# Design review: a minibinder for a Myxococcia CBS domain protein

Target, a CBS domain-containing protein from Myxococcia (possibly one domain of it): MTPVLVRHIMSSPVVTFFAEQTLPHAEDVMRFKHHRHLPVIDDDNRLVGLITHRDLLRAQPSTLIGLSESERRARQADVRVDQIMERQIWTVGLETLASVAGCTLLDHKYGCLPVVDDDRRLVGIVTERDYLRFAIKMLQLHDPDGVMPT

Starting minibinder: NMTGAERAAEKERLRKKLARLGKEYGTVAFLFGNYLKELVEDGDETAIPRMKQAIKDMENLAARMKEVIEALAQ

In silico complex, binder last:
């Protein structure tokens, strides 16, 4: 019996950022891609950080309250991703059991786990959405004929 | 007086830098396209200053990529 591994359910390729890119760009990529997490990589594709939507909200100091969207973004145009990203990140490997990664997601309240290879290079991301998609497929195996996935 | 190994390492560094700059350019181009959609399809004029900034960012990235490409061609 072959276990389900992270590589079987993860998302790839991954939308990523570099440390020198800016906060407004990260906000907009998350908005347009409907992502809540952006891994940050170096020039060797190694994982160096993670930005979450919550991190973007926390980066808005109270002195920016009351400004127009345009004024707020102008004030934050030089804020770099490396100034707000999380550097201590739980990761999993390609061969990690999907059940183990799922428990890690639940236990540590992360919405995602970056997937790295043996050289610590980013190869994917596994999210709560990936598990939901997998669970829906498993449920559909037992549904009556004619129900269409959406 | 760079050795052959040092020249190869420098070219590898330049190729990695070019790959990074290309990815950054791709990100900004993606944002520009979406700001354009917001302006055209939704009438959202707050997209205009973002589009102007995206153009400026792409010009900067293109200039930096050109420098790296010229360095690789030597």
């Amino acid at each position: 019996m072959t276990p389900v591994l992270v590589r079987h359910i993860m998302s790839s390729p991954v939308v990523t950022f570099f440390a020198e890119q800016t906060l407004p760009h990260a906000e907009d990529v998350m908005r347009f891609k409907h992502h809540r997490h952006l891994p940050v990589i170096d020039d060797d594709n190694r994982l160096v950080g993670l930005i979450t939507h919550r991190d973007l909200l926390r980066a808005q100091p109270s002195t920016l309250i009351g400004l127009s969207e345009s004024e707020r973004r102008a004030r934050q145009a030089d804020v770099r991703v490396d100034q707000i990203m999380e550097r201590q990140i739980w990761t999993v490997g390609l061969e990690t059991l999907a059940s183990v990664a799922g428990c890690t997601l639940l236990d540590h309240k992360y919405g995602c786990l970056p997937v790295v290879d043996d050289d610590r290079r980013l190869v994917g991301i596994v999210t709560e959405r990936d598990y939901l998609r997998f669970a829906i497929k498993m449920l559909q195996l037992h549904d009556p004929d004619g129900v269409m996935p959406t | 007086n760079m050795t052959g190994a040092e020249r190869a390492a420098e070219k590898e560094r330049l190729r990695k830098k070019l790959a990074r700059l290309g990815k950054e350019y791709g990100t900004v181009a993606f944002l520009f396209g979406n700001y354009l959609k917001e302006l055209v399809e939704d009438g959202d004029e707050t997209a205009i200053p973002r589009m102007k900034q995206a153009i400026k960012d792409m010009e900067n990235l293109a200039a930096r990529m050109k420098e790296v490409i010229e360095a690789l061609a030597q």

The site combined a helical stretch of the target (His25, Asp28, Val29, Arg31, Phe32 and Lys33) with loops carrying Phe17, Phe18, Glu20, Gln21, Asp43 and Asp44. Target Arg73 lay on another helix nearby. The binder's first helix made most of the starting contacts, and its second helix reached target His25 and Arg73.

All structures and binding effects described here were computed, and none should be taken as an experimental result. Each round mutated the parent sequence, meaning the best design up to that point, and was compared with it.

## Charged residues at the ends of the site

Round 1 combined two binder mutations, Arg20 to Glu and Val28 to Met. Arg20 had rested on target Phe18 and formed a salt bridge with Asp43, while Val28 only grazed target His25. Predicted affinity was lower, and the pair was dropped. The variant had no dependable binding pose. A carboxylate facing the acidic loop may have been repelled, but the longer side chain at position 28 could also have contributed.

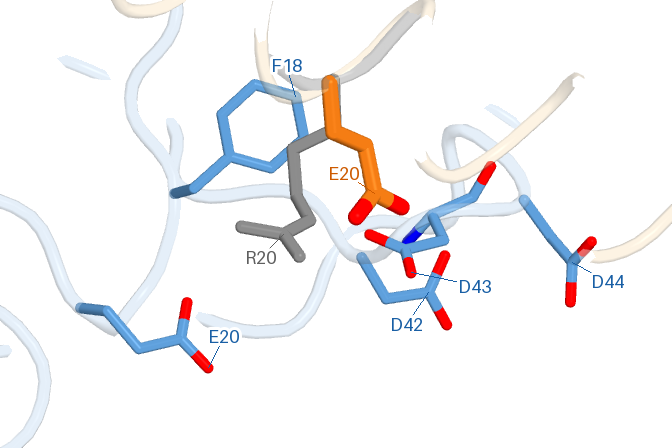
Arg20 to Glu, laid onto the parent's pose near target Phe18, Glu20, Asp43 and Asp44, with the old side chain in gray, the new one in orange and target residues in blue. Throughout, dashed lines are the polar contacts of just the one model drawn; the text counts only contacts that most of the models share.

In round 2, the mutation was Glu38 to Phe. The glutamate had paired with target Arg31 and lain against target Phe32. This brought a much lower predicted affinity, and Glu38 stayed. The complex could not be modelled with confidence. Phenylalanine cannot form a salt bridge, and any stacking it offered apparently failed to make up for that.

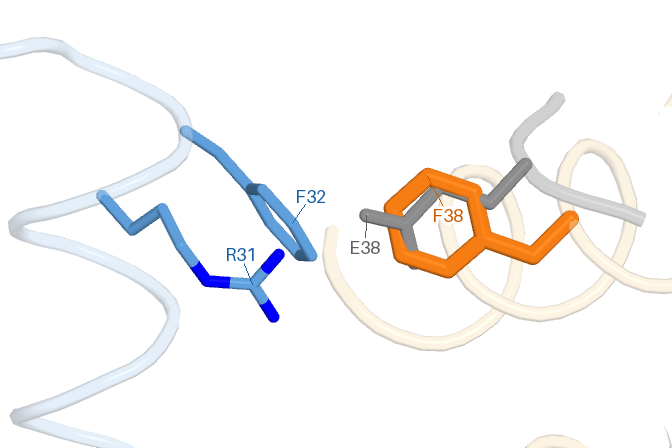
Glu38 to Phe, shown with target Arg31 and Phe32.

## The Phe18 loop and the neighboring helix

Round 3 changed binder Glu24 to Met, at a first-helix position that had touched target Phe18 and Gln21. Predicted affinity was much higher, and the variant became the parent sequence. Met24 lay against target Glu20 and Gln21. Elsewhere, binder Arg20 added packing against Asp43, and binder Arg64 formed a salt bridge with target Glu20. Removing a negative charge so close to that glutamate probably relieved repulsion, while supplying a flexible, nonpolar chain to cover the loop.

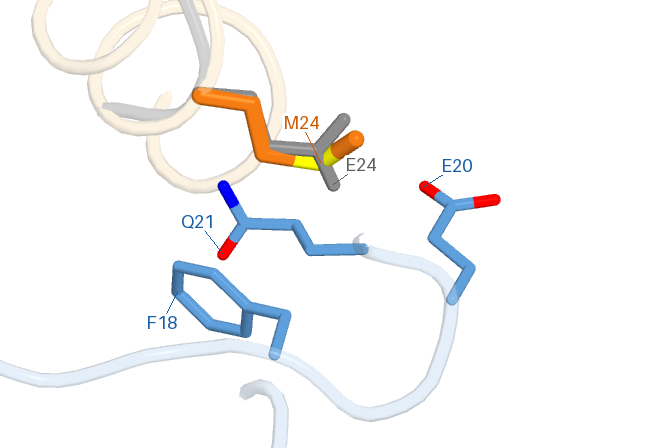
Glu24 to Met beside target Phe18, Glu20 and Gln21.

Round 4 took the same position from Met24 to Trp, replacing the chain that met target Glu20 and Gln21. The tryptophan variant had lower predicted affinity and was set aside. Trp24 touched the same residues, so the contacts alone did not explain the drop. A broad, rigid ring may have fitted the loop less comfortably.

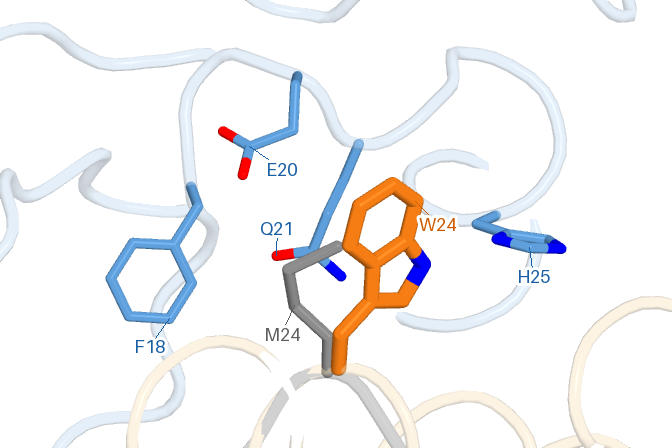
Met24 to Trp among target Phe18, Glu20, Gln21 and His25.

Round 5 paired Arg20 to Val with Leu31 to Thr. In the parent sequence, Arg20 had touched target Phe18 and bridged to Glu20 and Asp43, and Leu31 had sat among target His25, Asp28, Val29 and Phe32. Together they gave far lower predicted affinity, and neither was kept.

The binder shifted on the target. Val20 touched Phe18 and Asn45 but could make no salt bridges, and Thr31 hydrogen-bonded to His25 while losing contact with Asp28. Binder Arg13 replaced Lys16 as the partner of target Asp44. Both new side chains were shorter and may have anchored the helix less firmly, although their effects could not be separated.

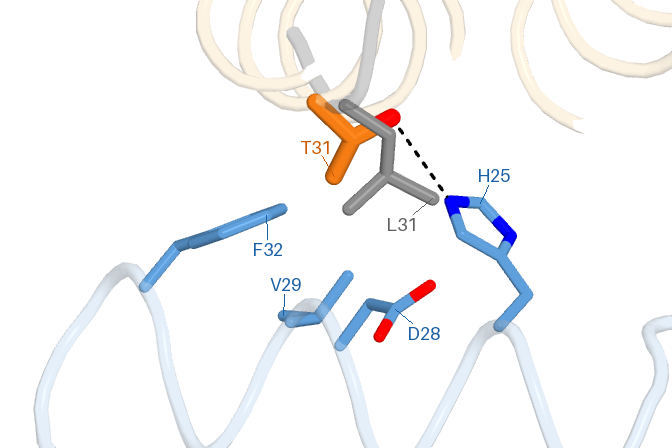
Leu31 to Thr with target His25, Asp28, Val29 and Phe32.

The mutation in round 6 was Met24 to Arg, again at the contact with target Glu20 and Gln21. Predicted affinity was much lower, so methionine remained. No reliable pose emerged. Although arginine might have complemented the nearby acids, binder Arg20 and Arg64 already paired with target Glu20, and another positive charge may have crowded them.

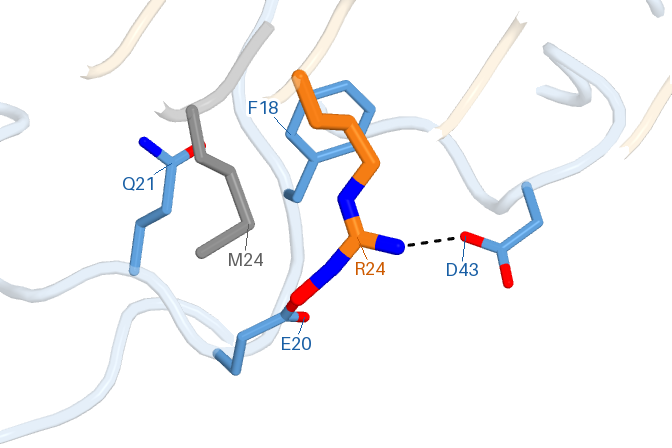
Met24 to Arg near target Phe18, Glu20, Gln21 and Asp43.

Round 7 replaced binder Lys23, which had leaned on target Phe18, with Met. The result was a lower predicted affinity, and the lysine was retained. The binder adopted a different pose, with Met23 against target Pro13, Val14 and Val15. Binder Lys16 lost its salt bridge to Asp44, and binder Arg20 lost its contacts with Phe18 and Glu20. The more hydrophobic side chain may have favored another patch at the expense of the established interactions.

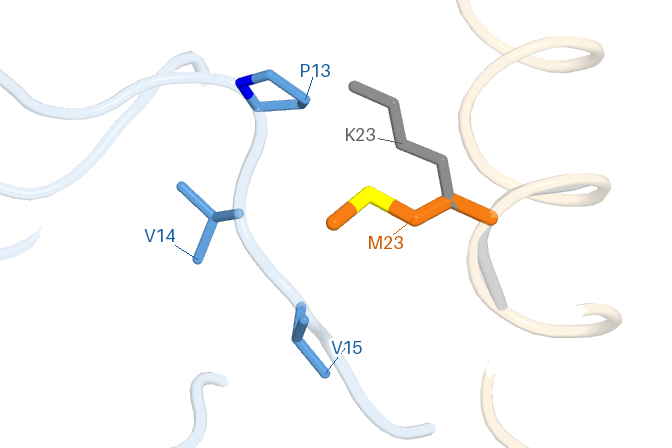
Lys23 to Met near target Pro13, Val14 and Val15, with the old binder laid onto the new pose.

Round 8 made two mutations, Met24 to Lys and Arg50 to Phe. Met24 had covered target Glu20 and Gln21, while Arg50, on the second helix, had lain close to the like charges of target Arg31 and Arg73. Predicted affinity came out far lower, and both were discarded. The binder's placement was uncertain. The outcome was consistent with a positive charge being unwelcome at position 24, though Phe50 might have shared responsibility.

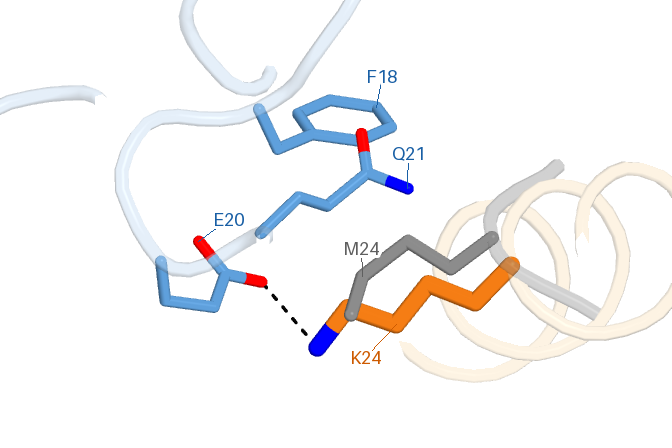
Met24 to Lys beside target Phe18, Glu20 and Gln21.

## The surface around His25, Val29 and Phe32

In round 9, Lys23 to Pro accompanied Leu31 to Lys. The original residues had contacted, respectively, target Phe18 and the cluster of His25, Asp28, Val29 and Phe32. The double mutant had much lower predicted affinity and was not carried forward. It yielded no trustworthy pose. Proline tends to disrupt a helix, and lysine put a charge where a hydrophobic side chain had been, so either could have caused the loss.

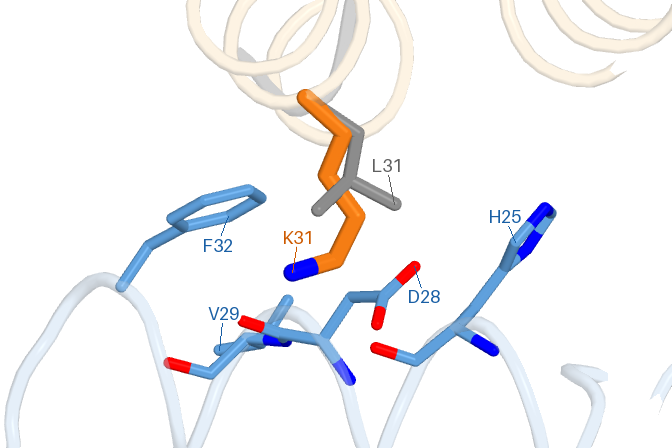
Leu31 to Lys, laid onto the parent's pose with target His25, Asp28, Val29 and Phe32.

Round 10 changed Leu31 to Tyr alone, at the same contact with target His25, Asp28, Val29 and Phe32. Predicted affinity was far lower, leaving the parent sequence unchanged. A binding mode could not be assigned confidently. The space that held leucine was probably too confined for an aromatic ring and its hydroxyl.

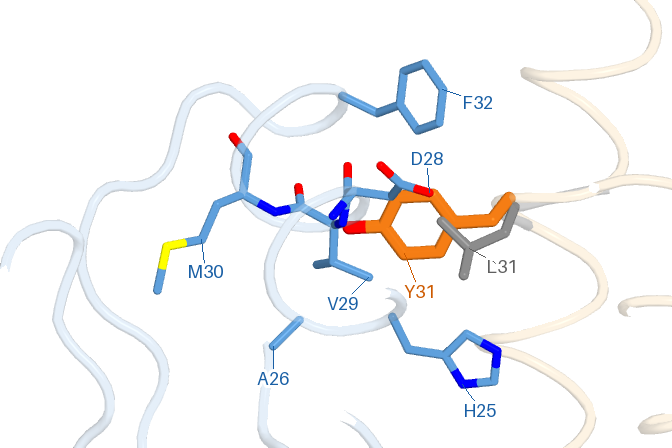
Leu31 to Tyr, laid onto the parent's pose among target His25, Ala26, Asp28, Val29, Met30 and Phe32.

## Contacts near Glu20, His25 and Arg73

Round 11 mutated Arg64 to Lys on the binder's second helix, where the arginine had formed a salt bridge with target Glu20. Predicted affinity was essentially unchanged, and Arg64 was left in place. Lys64 made no persistent contact with the target. That suggested the bridge added little, perhaps because binder Arg20 also paired with the same glutamate.

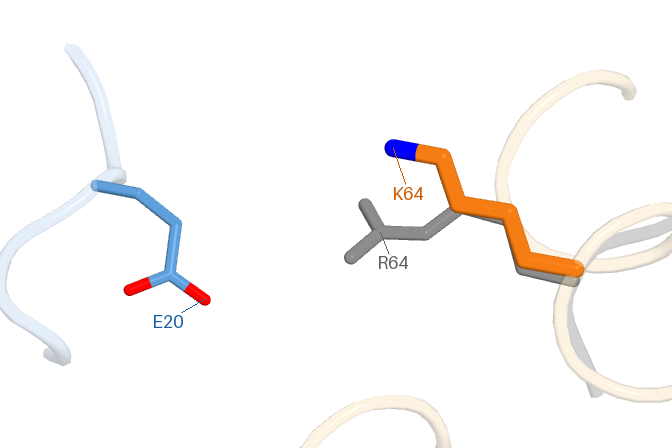
Arg64 to Lys, shown with target Glu20.

Round 12 exchanged binder Val28, which had only brushed target His25, for Thr. Despite the similar shapes, predicted affinity was lower, and valine was kept. Thr28 had no stable target contact, and binder Arg20 stopped packing against Asp43. Replacing a methyl with a hydroxyl may have disturbed nonpolar packing that positioned the helix, although such a light contact left the cause uncertain.

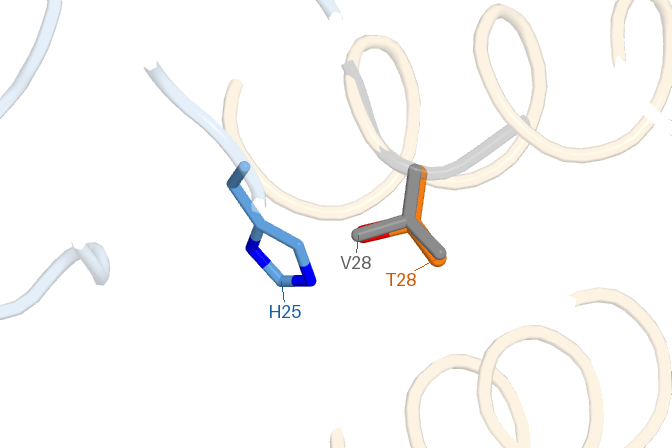
Val28 to Thr next to target His25.

In round 13, binder Gln53 became Arg. The glutamine, on the second helix, had made no consistent contact with the target. Predicted affinity was higher, and this variant took over as the parent sequence. Arg53 hydrogen-bonded to the backbone of target Ala77 and formed a salt bridge with Asp78. Its length and charge probably let it engage a loop that glutamine had not held.

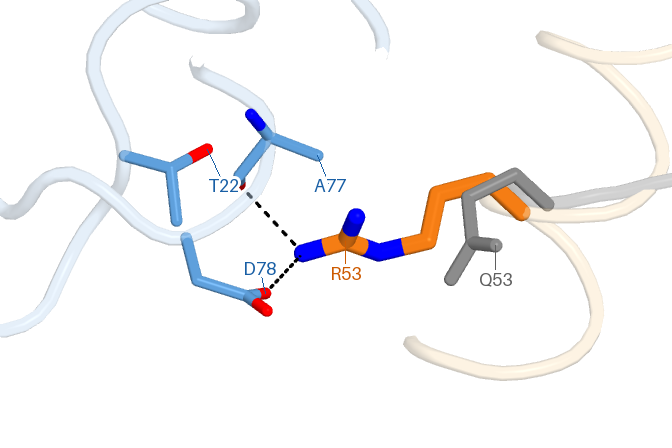
Gln53 to Arg with target Thr22, Ala77 and Asp78.

Round 14 combined Leu31 to Ile with Arg50 to Glu. Leu31 had occupied the surface formed by target His25, Asp28, Val29 and Phe32, and Arg50 had remained near target Arg31 and Arg73. The pair gave higher predicted affinity, and both mutations entered the parent sequence.

Ile31 kept the contacts with His25, Asp28 and Val29 but not Phe32. Glu50 formed a salt bridge with Arg73, although it also approached the like charge of Asp28. Binder Tyr35 gained a hydrogen bond to Arg73, binder Val28 settled against His25, and Arg53 lost its bonds to Ala77 and Asp78. Turning repulsion into attraction at position 50 was a plausible explanation, but neither mutation was tested alone.

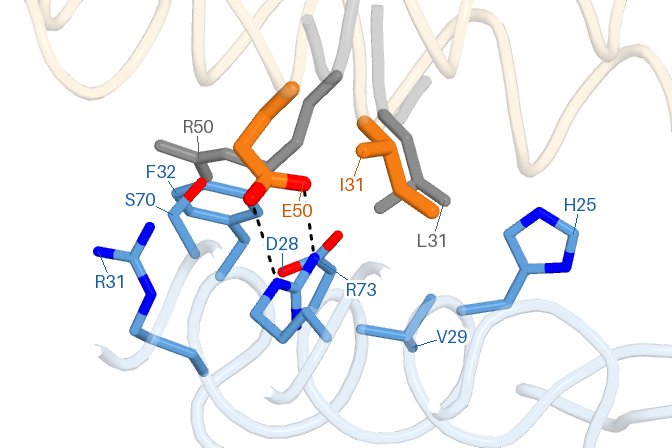
Leu31 to Ile and Arg50 to Glu, with target His25, Asp28, Val29, Arg31, Phe32 and Arg73.

## Along the binder's first helix

Round 15 mutated Ile31 to Lys, replacing the side chain nestled against target His25, Asp28 and Val29. Predicted affinity was much lower, and isoleucine stayed. Lys31 hydrogen-bonded to His25 and formed a salt bridge with Asp28, but no longer touched Val29. The hydrogen bonds from binder Tyr35 to Arg73 and from binder Asp57 to His25 also disappeared. The new polar interactions probably could not repay the cost of burying a charge and disturbing its neighbors.

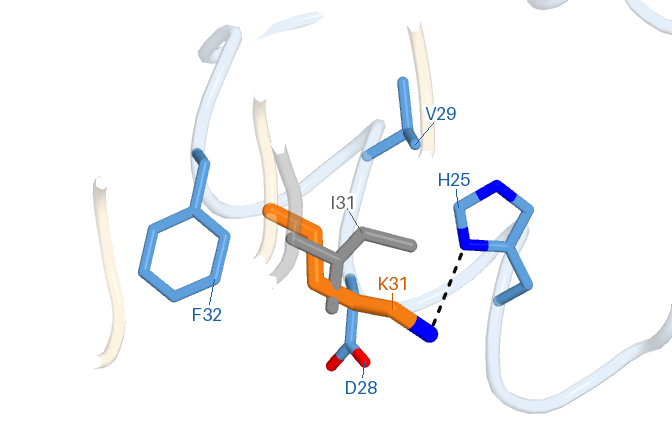
Ile31 to Lys among target His25, Asp28, Val29 and Phe32.

Round 16 changed binder Arg20 to Tyr. The arginine had lain on target Phe18 and Asp43, with salt bridges to Glu20 and Asp43. A far lower predicted affinity kept this mutation out of the parent sequence. Tyr20 still touched Phe18 and Asp43, reached Asp42 and hydrogen-bonded to Glu20, but the salt bridges were gone. As in rounds 1 and 5, the result suggested that this acidic region favored a positive charge, and here no second mutation clouded the comparison.

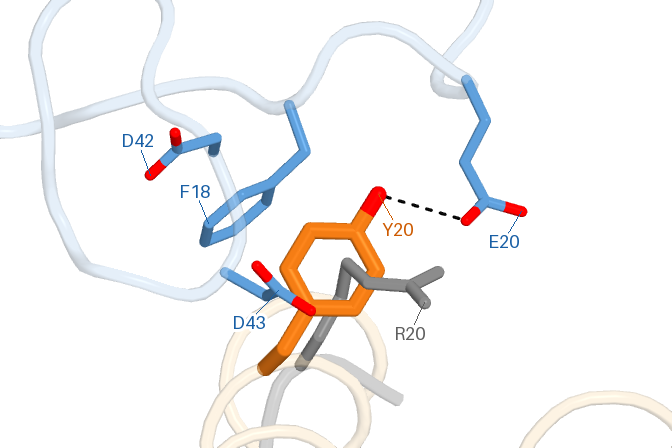
Arg20 to Tyr near target Phe18, Glu20, Asp42 and Asp43.

Round 17 introduced Asn34 to Glu, where the binder had rested against target Phe32. Predicted affinity stayed about level, and the asparagine was retained. Glu34 touched the same ring and found no salt-bridge partner, which suggested that this contact depended little on charge.

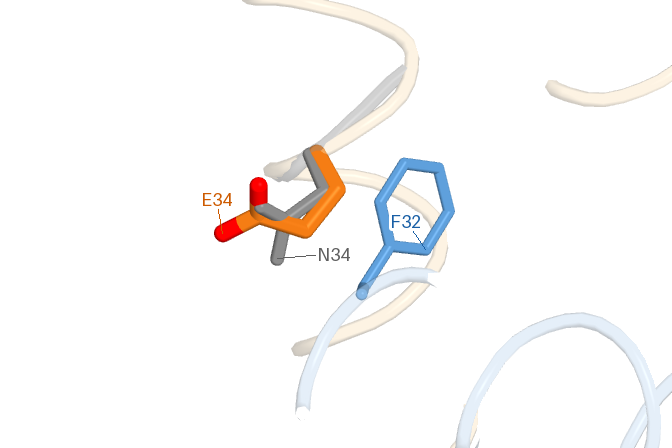
Asn34 to Glu beside target Phe32.

Round 18 replaced binder Tyr35 with Leu. The tyrosine had hydrogen-bonded to target Asp28 and Arg73 while packing against Asp28 and Phe32. With leucine, predicted affinity was lower, and the mutation was not adopted. Leu35 reached only Phe32. Tyrosine probably suited this mixed surface because it offered both a ring for packing and a hydroxyl for the charged residues.

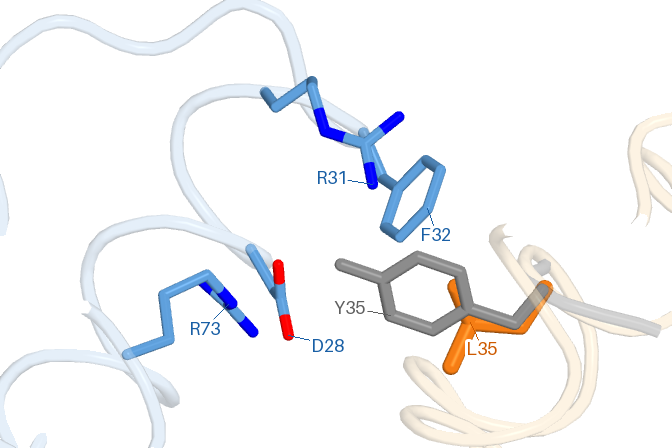
Tyr35 to Leu with target Asp28, Arg31, Phe32 and Arg73.

## The resulting design and the target's preferences

The best design overall came from round 14: NMTGAERAAEKERLRKKLARLGKMYGTVAFIFGNYLKELVEDGDETAIPEMKRAIKDMENLAARMKEVIEALAQ

It carried Glu24 to Met, Leu31 to Ile, Arg50 to Glu and Gln53 to Arg. Its predicted affinity was much higher than that of the starting design, and its interface was modelled with confidence.

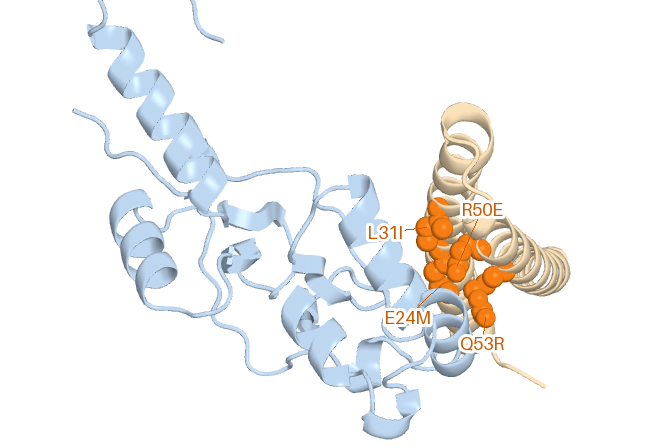
The whole final complex, with the target in pale blue, the binder in pale orange and side chains that differ from the start as orange spheres.

At the target's loops, the predictions favored arginine at binder position 20, lying over Phe18 and pairing with Glu20 and Asp43. Position 24 did best with flexible, uncharged methionine, ahead of tryptophan or a charge of either sign. Lysine was preferred to methionine at position 23.

Against the target's helix, they favored a medium-sized aliphatic residue, leucine or isoleucine, at binder position 31, with valine at 28. Tyr35 supplied packing and hydrogen bonds, and Glu38 complemented target Arg31. Glutamate at position 50 matched target Arg73, though its benefit was seen only together with Ile31. Arginine at 53 helped when introduced, but its contacts did not persist. Positions 34 and 64 tolerated the substitutions tried, while binder Lys16, Thr27, Phe30 and Asp57 contacted the target and went untested.

The clearest things to avoid, according to the predictions, were removing the charge at binder position 20 or 38, placing a positive charge at 24, and putting a charged or bulky aromatic side chain at 31, even when it offered a new salt bridge or more surface.